# Fitting a nanobody to a BrnT family toxin

The site on this bacterial BrnT family toxin poses a mixed chemical problem. Greasy side chains lie among charged ones and exposed backbone, so a binder has to cover the first while giving the others partners to replace the water they lose. The structures and binding effects described here all come from computer models, not measurements.

The target sequence: MAASFDWNPDKNRQLAEERGVTFERVVSSIERGGIVDVLEHPDQERCPGQMIYVVDIGQYLHLVPFVTTPDGTRFLKTIIPSRKAMRDYRRRP

The starting nanobody: QVQLQESGGGLVQAGGSLRLSCKASGIISSILEITWYRQAPGKERELVALITSRGSTNTVDSVKGRFTISRDNVQNTVYLEMNNLKPEDTAVYYCNALARVGGYEYWGQGTQVTVSS

Predicted complex (target, then binder):
Amino acid sequence: MAASFDWNPDKNRQLAEERGVTFERVVSSIERGGIVDVLEHPDQERCPGQMIYVVDIGQYLHLVPFVTTPDGTRFLKTIIPSRKAMRDYRRRP
Amino acid sequence: QVQLQESGGGLVQAGGSLRLSCKASGIISSILEITWYRQAPGKERELVALITSRGSTNTVDSVKGRFTISRDNVQNTVYLEMNNLKPEDTAVYYCNALARVGGYEYWGQGTQVTVSS
């Protein structure tokens, strides 16, 4: 069964306008096996319980912070392109 | 394909302990996270705890300090150690695996936990 995802639609429109990415593209990448890793959010004081998917979108790695709601839906918070993730997961000689 | 088998449920007195097991088989290298859910009669299924392939864990506030999730990579088994059980913990407990390929979730059949007062 496919995993369930949700998000704030206003944030999705903002991301589309400002960064040219959407949560639908994140979900499409996940369906094609694009999750590289799952990390704990480094700031648990400000973001308690948040986890981060490291997702390949268009050959570039993005951090997608999320919380899992009680019904199992992954509520996606934002989409952040990450140079650090590129270094950490996509090293090239 | 990932297959999950829960075990360890049963009847226990309030204040007691149980350890649930979720044994994974099939293409287990594709598993990104394993999550325990529970569903009480007449209620919606709710998340209890999760563990990622890297060993990071998260546990919901209602069971924090009482439930601990852990993993044995040799046995391909995830455990939910439940202590100081209360009647409100009565539910069918399900394990769930999120797979890397396809974004699919796989569910076990569930194991009943009944906590008597």
């Amino acid at each position: 069964m496919a995993a369930s995802f949700d998000w704030n639609p206003d944030k999705n429109r903002q991301l589309a306008e400002e960064r040219g990415v959407t949560f639908e593209r994140v979900v499409s990448s996940i369906e094609r096996g694009g999750i590289v890793d799952v990390l704990e959010h480094p700031d648990q004081e400000r973001c308690p319980g948040q986890m981060i998917y490291v997702v390949d979108i268009g050959q570039y790695l993005h951090l997608v912070p999320f919380v899992t709601t009680p019904d199992g839906t992954r509520f996606l918070k934002t989409i952040i392109p990450s140079r650090k993730a590129m270094r950490d997961y996509r090293r090239r000689p | 394909q990932v297959q999950l088998q829960e075990s360890g449920g049963g009847l226990v007195q309030a204040g007691g302990s149980l350890r649930l097991s979720c044994k994974a088989s099939g293409i287990i290298s594709s598993i990104l996270e394993i999550t325990w859910y529970r569903q009480a009669p007449g209620k919606e299924r709710e998340l209890v705890a999760l563990i990622t392939s890297r060993g990071s864990t998260n546990t919901v506030d209602s069971v924090k300090g009482r439930f601990t999730i852990s993993r044995d990579n040799v046995q391909n088994t995830v455990y939910l150690e439940m202590n100081n059980l209360k009647p409100e913990d009565t539910a069918v407990y399900y394990c769930n695996a999120l797979a890397r390929v396809g974004g699919y979730e796989y569910w076990g059949q569930g194991t009943q936990v009944t906590v008597s007062s």

Numbering runs sequentially along each chain, not by an antibody scheme. The nanobody meets the toxin with its framework and its three binding loops, CDR1 to CDR3. Each candidate makes substitutions in the parent sequence, the best nanobody so far, and is compared with it.

1. How would arginine 100 to methionine change the binder's engagement with the target? It weakens predicted engagement. In CDR3, Arg100 only brushes the target's Ile30, Gly33, Ile35 and Val36. Methionine keeps a long side chain but drops the charge, and the model no longer places the binder reliably.

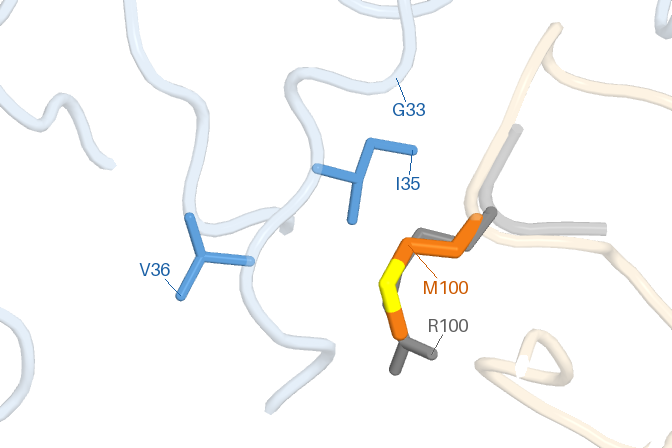
Arginine 100 to methionine, with the old side chain gray, the new one orange, and target Gly33, Ile35 and Val36 blue. Here and below, any dashes link polar atoms that lie close in one sampled model; the text counts only contacts that most of the models share.

2. What's the likely effect of arginine 100 to aspartate? Likely a loss in predicted binding, with no dependable pose. Aspartate shortens the side chain and reverses its charge, though arginine's light contacts don't reveal which matters.

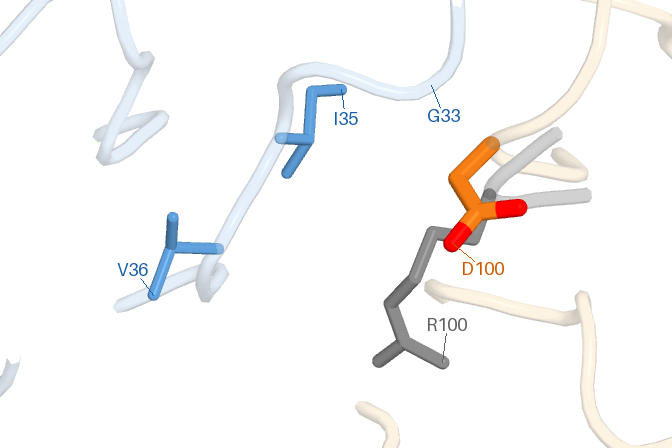
Arginine 100 to aspartate, beside target Gly33, Ile35 and Val36.

3. Is predicted binding lower or higher after glycine 103 to glutamine and tyrosine 104 to phenylalanine? Lower. In CDR3, Gly103 makes a backbone hydrogen bond with target Ala3, and Tyr104 rests against target Met1 and Ala2. The new pose is uncertain, and losing either glycine's flexibility or tyrosine's hydroxyl could be responsible.

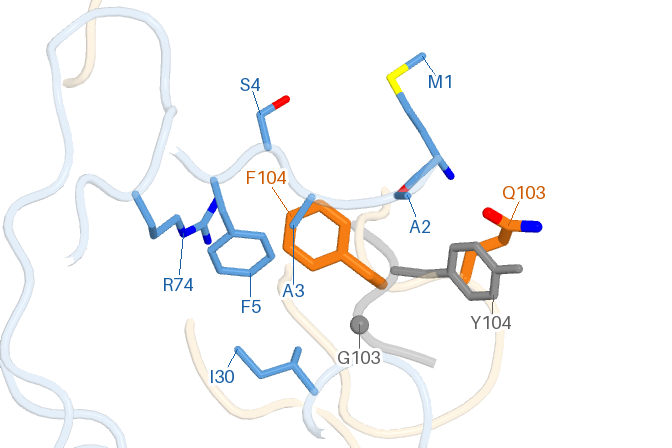
Glycine 103 to glutamine and tyrosine 104 to phenylalanine, laid onto the parent's pose near target Met1, Ala2 and Ala3.

4. In what direction, if any, would arginine 100 to leucine move binding? Downward, the model predicts. Leucine might seem to suit the target's nearby isoleucines and valine, but no clear arrangement emerges. Since methionine and aspartate also lose, arginine's positive charge or hydrogen bonding probably matters.

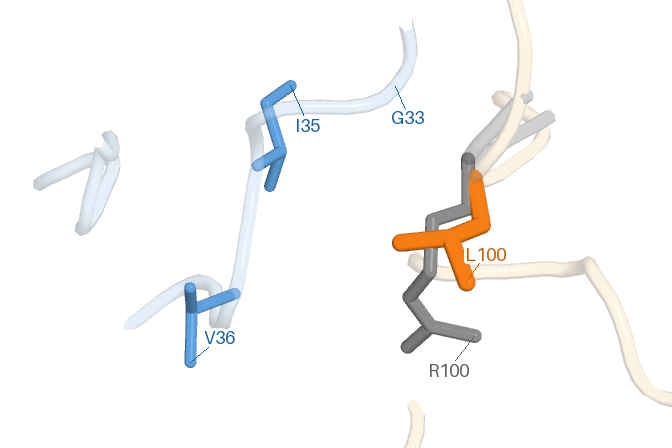
Arginine 100 to leucine, beside target Gly33, Ile35 and Val36.

5. Consider arginine 100 to aspartate with valine 101 to alanine. Does the pair raise, lower or preserve predicted binding? It lowers it. Binder Val101 only grazes target Gly33, and trimming it does not rescue the aspartate substitution: the pose is again unresolved.

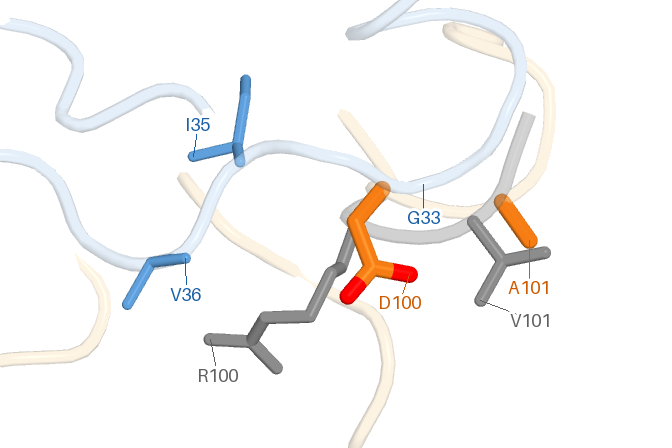
Arginine 100 to aspartate and valine 101 to alanine, with target Gly33, Ile35 and Val36.

6. How would asparagine 58 to histidine change engagement? It weakens it in the model. Asn58, in CDR2, just reaches Gly49 in a target loop. Histidine leaves the binder's placement in doubt, perhaps because a rigid ring fits there less easily than an amide.

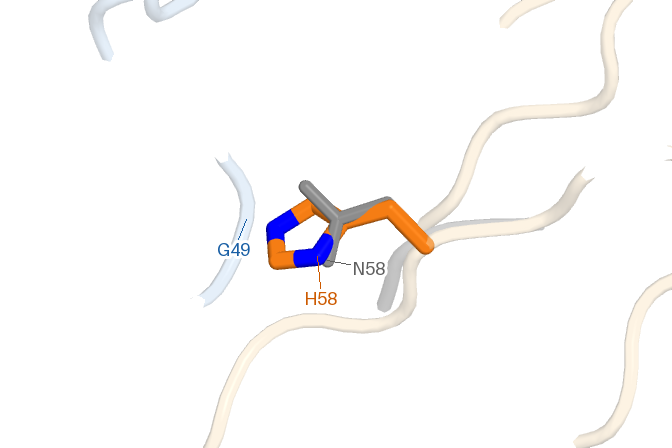
Asparagine 58 to histidine, next to target Gly49.

7. What's the likely effect of leucine 98 to arginine? A predicted loss in binding. Leu98, in CDR3, leans on the ring of target Tyr53. Arginine yields no trustworthy pose, plausibly because it puts a charge into a hydrophobic contact.

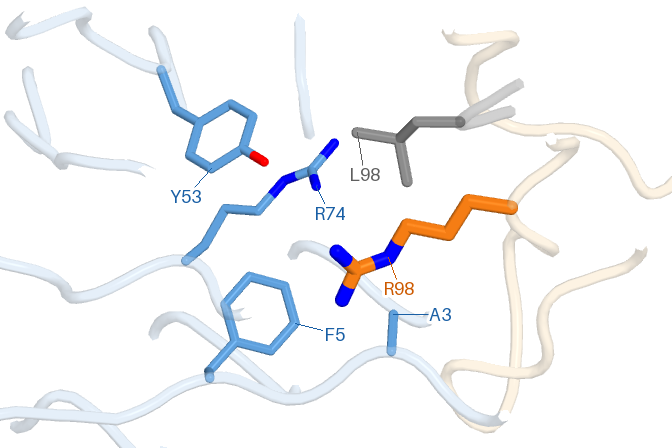
Leucine 98 to arginine, among target Ala3, Phe5, Tyr53 and Arg74.

8. Is predicted binding lower or higher after asparagine 58 to glutamine? Much higher. Glutamine carries the same amide one carbon farther out, and it settles against target Gly49, which asparagine only skims. Elsewhere, binder Thr52 meets target Met51, while binder Glu33 and Arg54 gain hydrogen bonds to target Tyr53 and Tyr89, respectively. The flexible extra reach seems to seat the wider interface better. This candidate becomes the parent sequence.

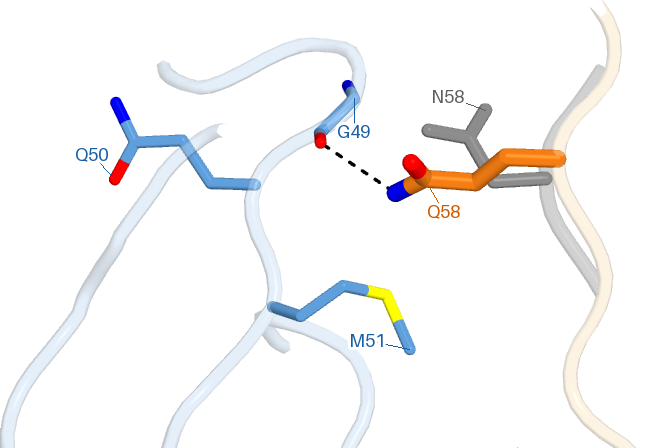
Asparagine 58 to glutamine, with target Gly49, Gln50 and Met51.

9. In what direction would glycine 102 to leucine and tyrosine 104 to glutamine move predicted binding? Sharply downward. Binder Gly102 shares a backbone hydrogen bond with target Glu31, and binder Tyr104 lies against target Met1. With no reliable structure for the pair, the cost of added greasy bulk cannot be separated from that of replacing the ring.

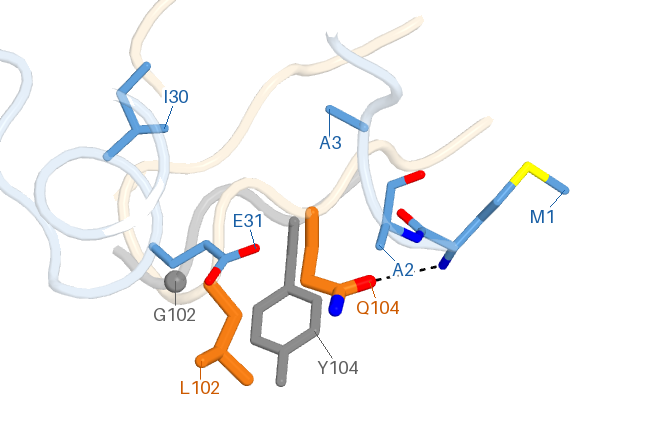
Glycine 102 to leucine and tyrosine 104 to glutamine, near target Met1, Ile30 and Glu31.

10. Consider leucine 32 to phenylalanine. Does it raise, lower or preserve predicted binding? It lowers it greatly. Leu32, in CDR1, nestles against the target's hydrophobic Ile35 and Val38. Phenylalanine is also greasy, yet gives no settled pose, suggesting that size and shape matter here.

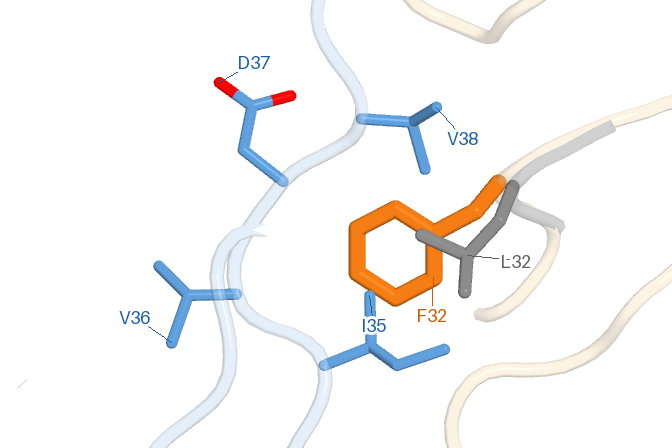
Leucine 32 to phenylalanine, by target Ile35, Val36, Asp37 and Val38.

11. How would leucine 50 to methionine with leucine 98 to arginine change engagement? It weakens predicted engagement severely, and the pose becomes unclear. Leu50, in CDR2, has only glancing contact with target Thr68. Arginine at binder position 98, opposite target Tyr53, is the likelier culprit because it also loses alone, but methionine's share is unknown.

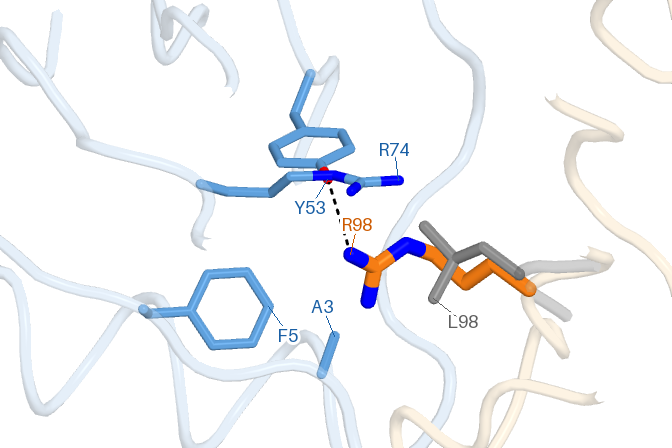
Leucine 98 to arginine in this candidate, with target Ala3, Phe5, Tyr53 and Arg74.

12. What's the likely effect of glycine 102 to arginine and tyrosine 104 to serine? Likely a gain in predicted binding. Binder Arg102 gives up glycine's backbone bond for light contact with target Glu31, Arg32 and Gly33, while position 104 leaves target Met1 for Ile30 and Glu31. Binder Leu32 spreads onto target Val36 and Asp37, and binder Thr35 hydrogen-bonds to target Arg74. In exchange, the binder loses Glu33's bond to target Tyr53 and framework packing against target Pro70 and Gly72. Neither substitution can claim the gain alone, and both enter the parent sequence.

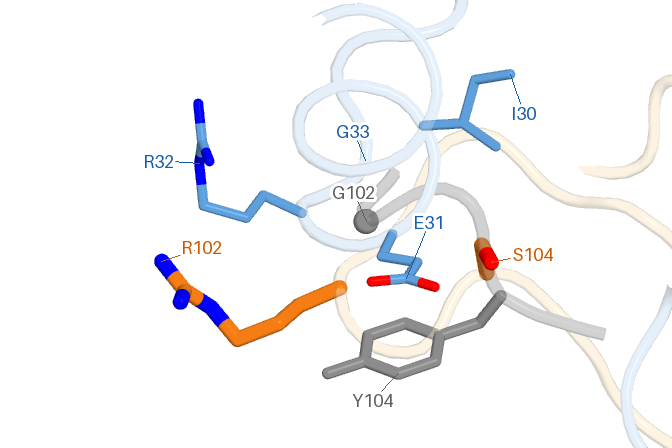
Glycine 102 to arginine and tyrosine 104 to serine, with the old binder laid onto the new pose beside target Ile30 through Gly33.

13. Is predicted binding lower or higher after serine 56 to asparagine and valine 101 to leucine? Far lower. Ser56, in CDR2, sits snugly against target Glu40 and hydrogen-bonds to it, while binder Val101 skims target Glu31 through Gly33. Either larger replacement might crowd its site, but the pose is too uncertain to tell.

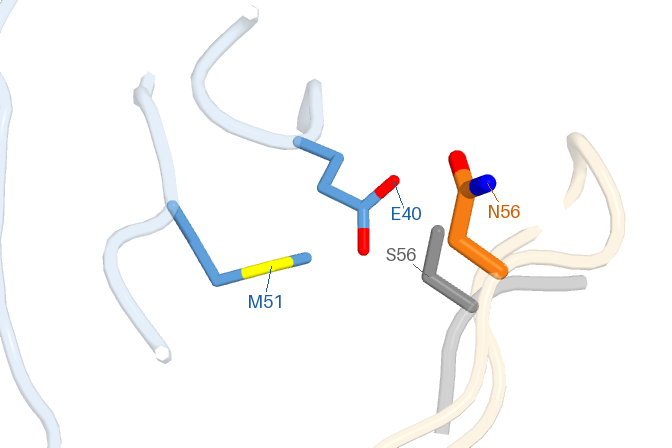
Serine 56 to asparagine, near target Glu40 and Met51.

14. In what direction would valine 101 to asparagine move predicted binding? Steeply downward. Asparagine turns a light touch on target Gly33 into a backbone hydrogen bond, and binder Leu47 gains contact with target Gly72. But the binder loses Thr52's packing against target Met51, Arg100's against target Ile35, and Gly103's backbone bond to target Glu31. The new bond apparently comes at the expense of the wider fit.

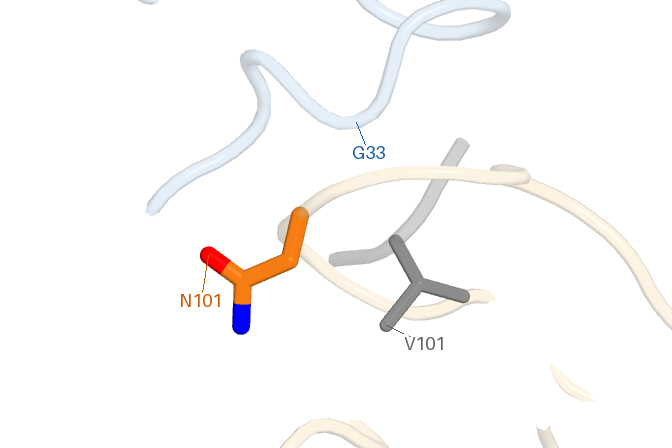
Valine 101 to asparagine, beside target Gly33.

15. Consider serine 30 to aspartate with serine 104 to arginine. Does the pair raise, lower or preserve predicted binding? It raises it. Binder position 30, in CDR1, makes no lasting contact before or after, while position 104 leaves target Ile30 and Glu31 to graze Met1. Binder Glu33 regains its bond to target Tyr53, and framework Tyr37 and Leu47 again press against target Gly72 and Pro70. The extra contacts of binder Leu32 and Thr35 disappear. Neither substitution is tested alone, and both join the parent sequence.

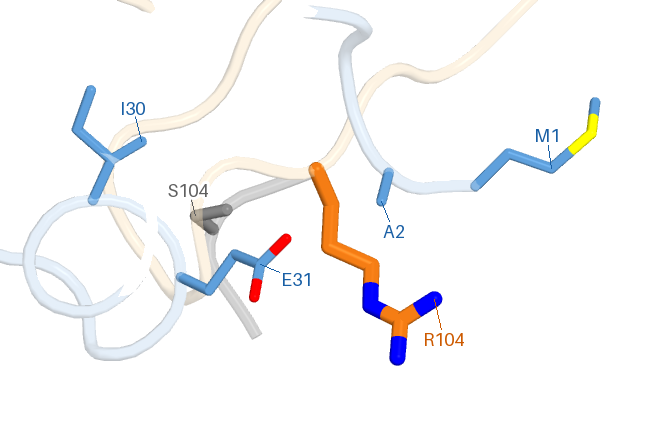
Serine 104 to arginine, with target Met1, Ala2, Ile30 and Glu31.

16. How would arginine 54 to glutamine change engagement? It greatly weakens modelled engagement. Arg54, in CDR2, forms a salt bridge with target Asp37, lies along target Leu39 and hydrogen-bonds to target Tyr89. Shorter, neutral glutamine manages only a hydrogen bond to Asp37. A bond gained between binder Ser56 and target Glu40 seems too little to replace that charge and reach.

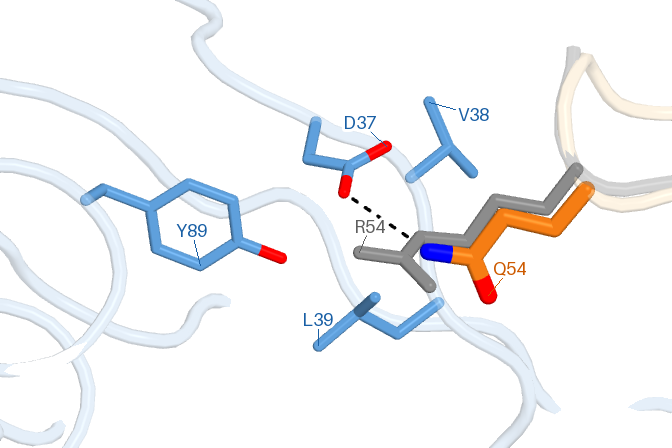
Arginine 54 to glutamine, with target Asp37, Val38, Leu39 and Tyr89.

17. What's the likely effect of glutamate 33 to threonine and valine 101 to leucine? A large predicted loss in binding. Glu33, in CDR1, forms a salt bridge with target Arg74 and bonds to target Tyr53, whereas threonine merely brushes target Met51. Binder position 101 loses its light contact with target Gly33. The pose shifts: binder Leu32 trades target Ile35 for Leu39 and Met51, and binder Arg54 loses its salt bridge to target Asp37. Losing the glutamate is a plausible cause, though leucine may contribute.

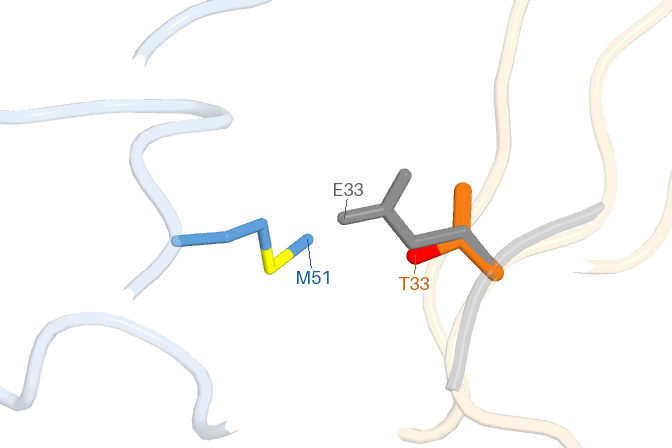
Glutamate 33 to threonine, with the old binder laid onto the new pose near target Met51.

18. Is predicted binding lower or higher after arginine 102 to asparagine? Higher. Asparagine keeps light contact with target Ile30, Glu31 and Gly33 but no longer reaches target Arg32. Binder Val101 gains a backbone hydrogen bond to target Gly33, and binder Arg104 closes onto target Met1. A smaller, neutral, polar side chain may let CDR3 settle beside the target's arginine. The substitution is kept.

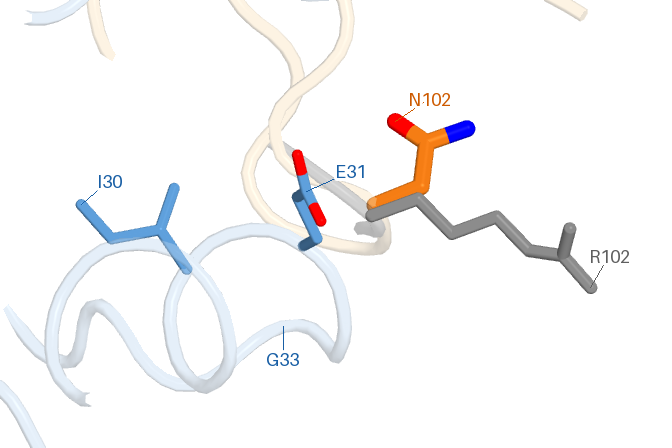
Arginine 102 to asparagine, beside target Ile30, Glu31 and Gly33.

That candidate is the best overall. It carries Asp30, Gln58, Asn102 and Arg104, has a confidently modelled interface, and is predicted to bind far better than the starting nanobody.

The final sequence: QVQLQESGGGLVQAGGSLRLSCKASGIISDILEITWYRQAPGKERELVALITSRGSTQTVDSVKGRFTISRDNVQNTVYLEMNNLKPEDTAVYYCNALARVNGREYWGQGTQVTVSS

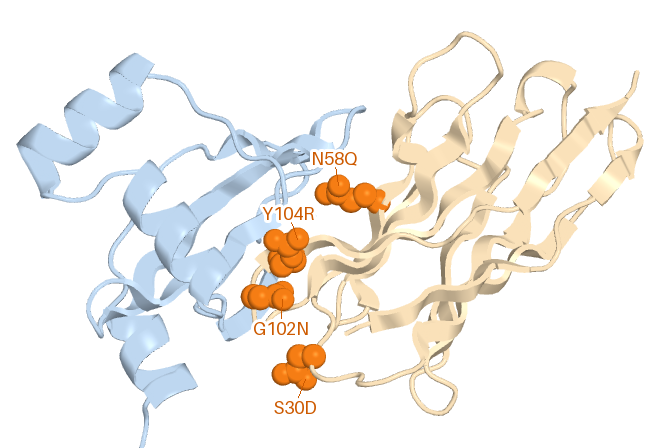
The whole final complex, with the target pale blue, the binder pale orange, and side chains that differ from the start as orange spheres.

What does this target want from a binder? The predictions favor moderately sized hydrophobic side chains among well-matched charges. Binder Leu32 covers target Ile35 and Val38, binder Leu50 and Thr52 meet target Met51, and framework Tyr37 and Leu47 hold the target's stretch from Thr68 to Gly72. Acidic Glu33 and Glu105 on the binder pair with target Arg74, while binder Arg54 pairs with target Asp37. The clearest single gain is glutamine at binder position 58, a flexible amide long enough to hydrogen-bond to the backbone of target Gly49.

In CDR3, which attaches largely through the target's backbone, the predictions favor leucine at 98, arginine at 100 (bonded to the backbone of target Val36 in the final model), valine at 101 and a compact polar residue at 102. Position 104 need not be aromatic. They argue against a bulky ring at 32, histidine at 58, a positive charge at 98 and breaking the salt bridges at 33 or 54. They also caution against treating light contact as freedom to substitute, since every candidate that replaces binder Arg100 or Val101 is predicted to bind worse.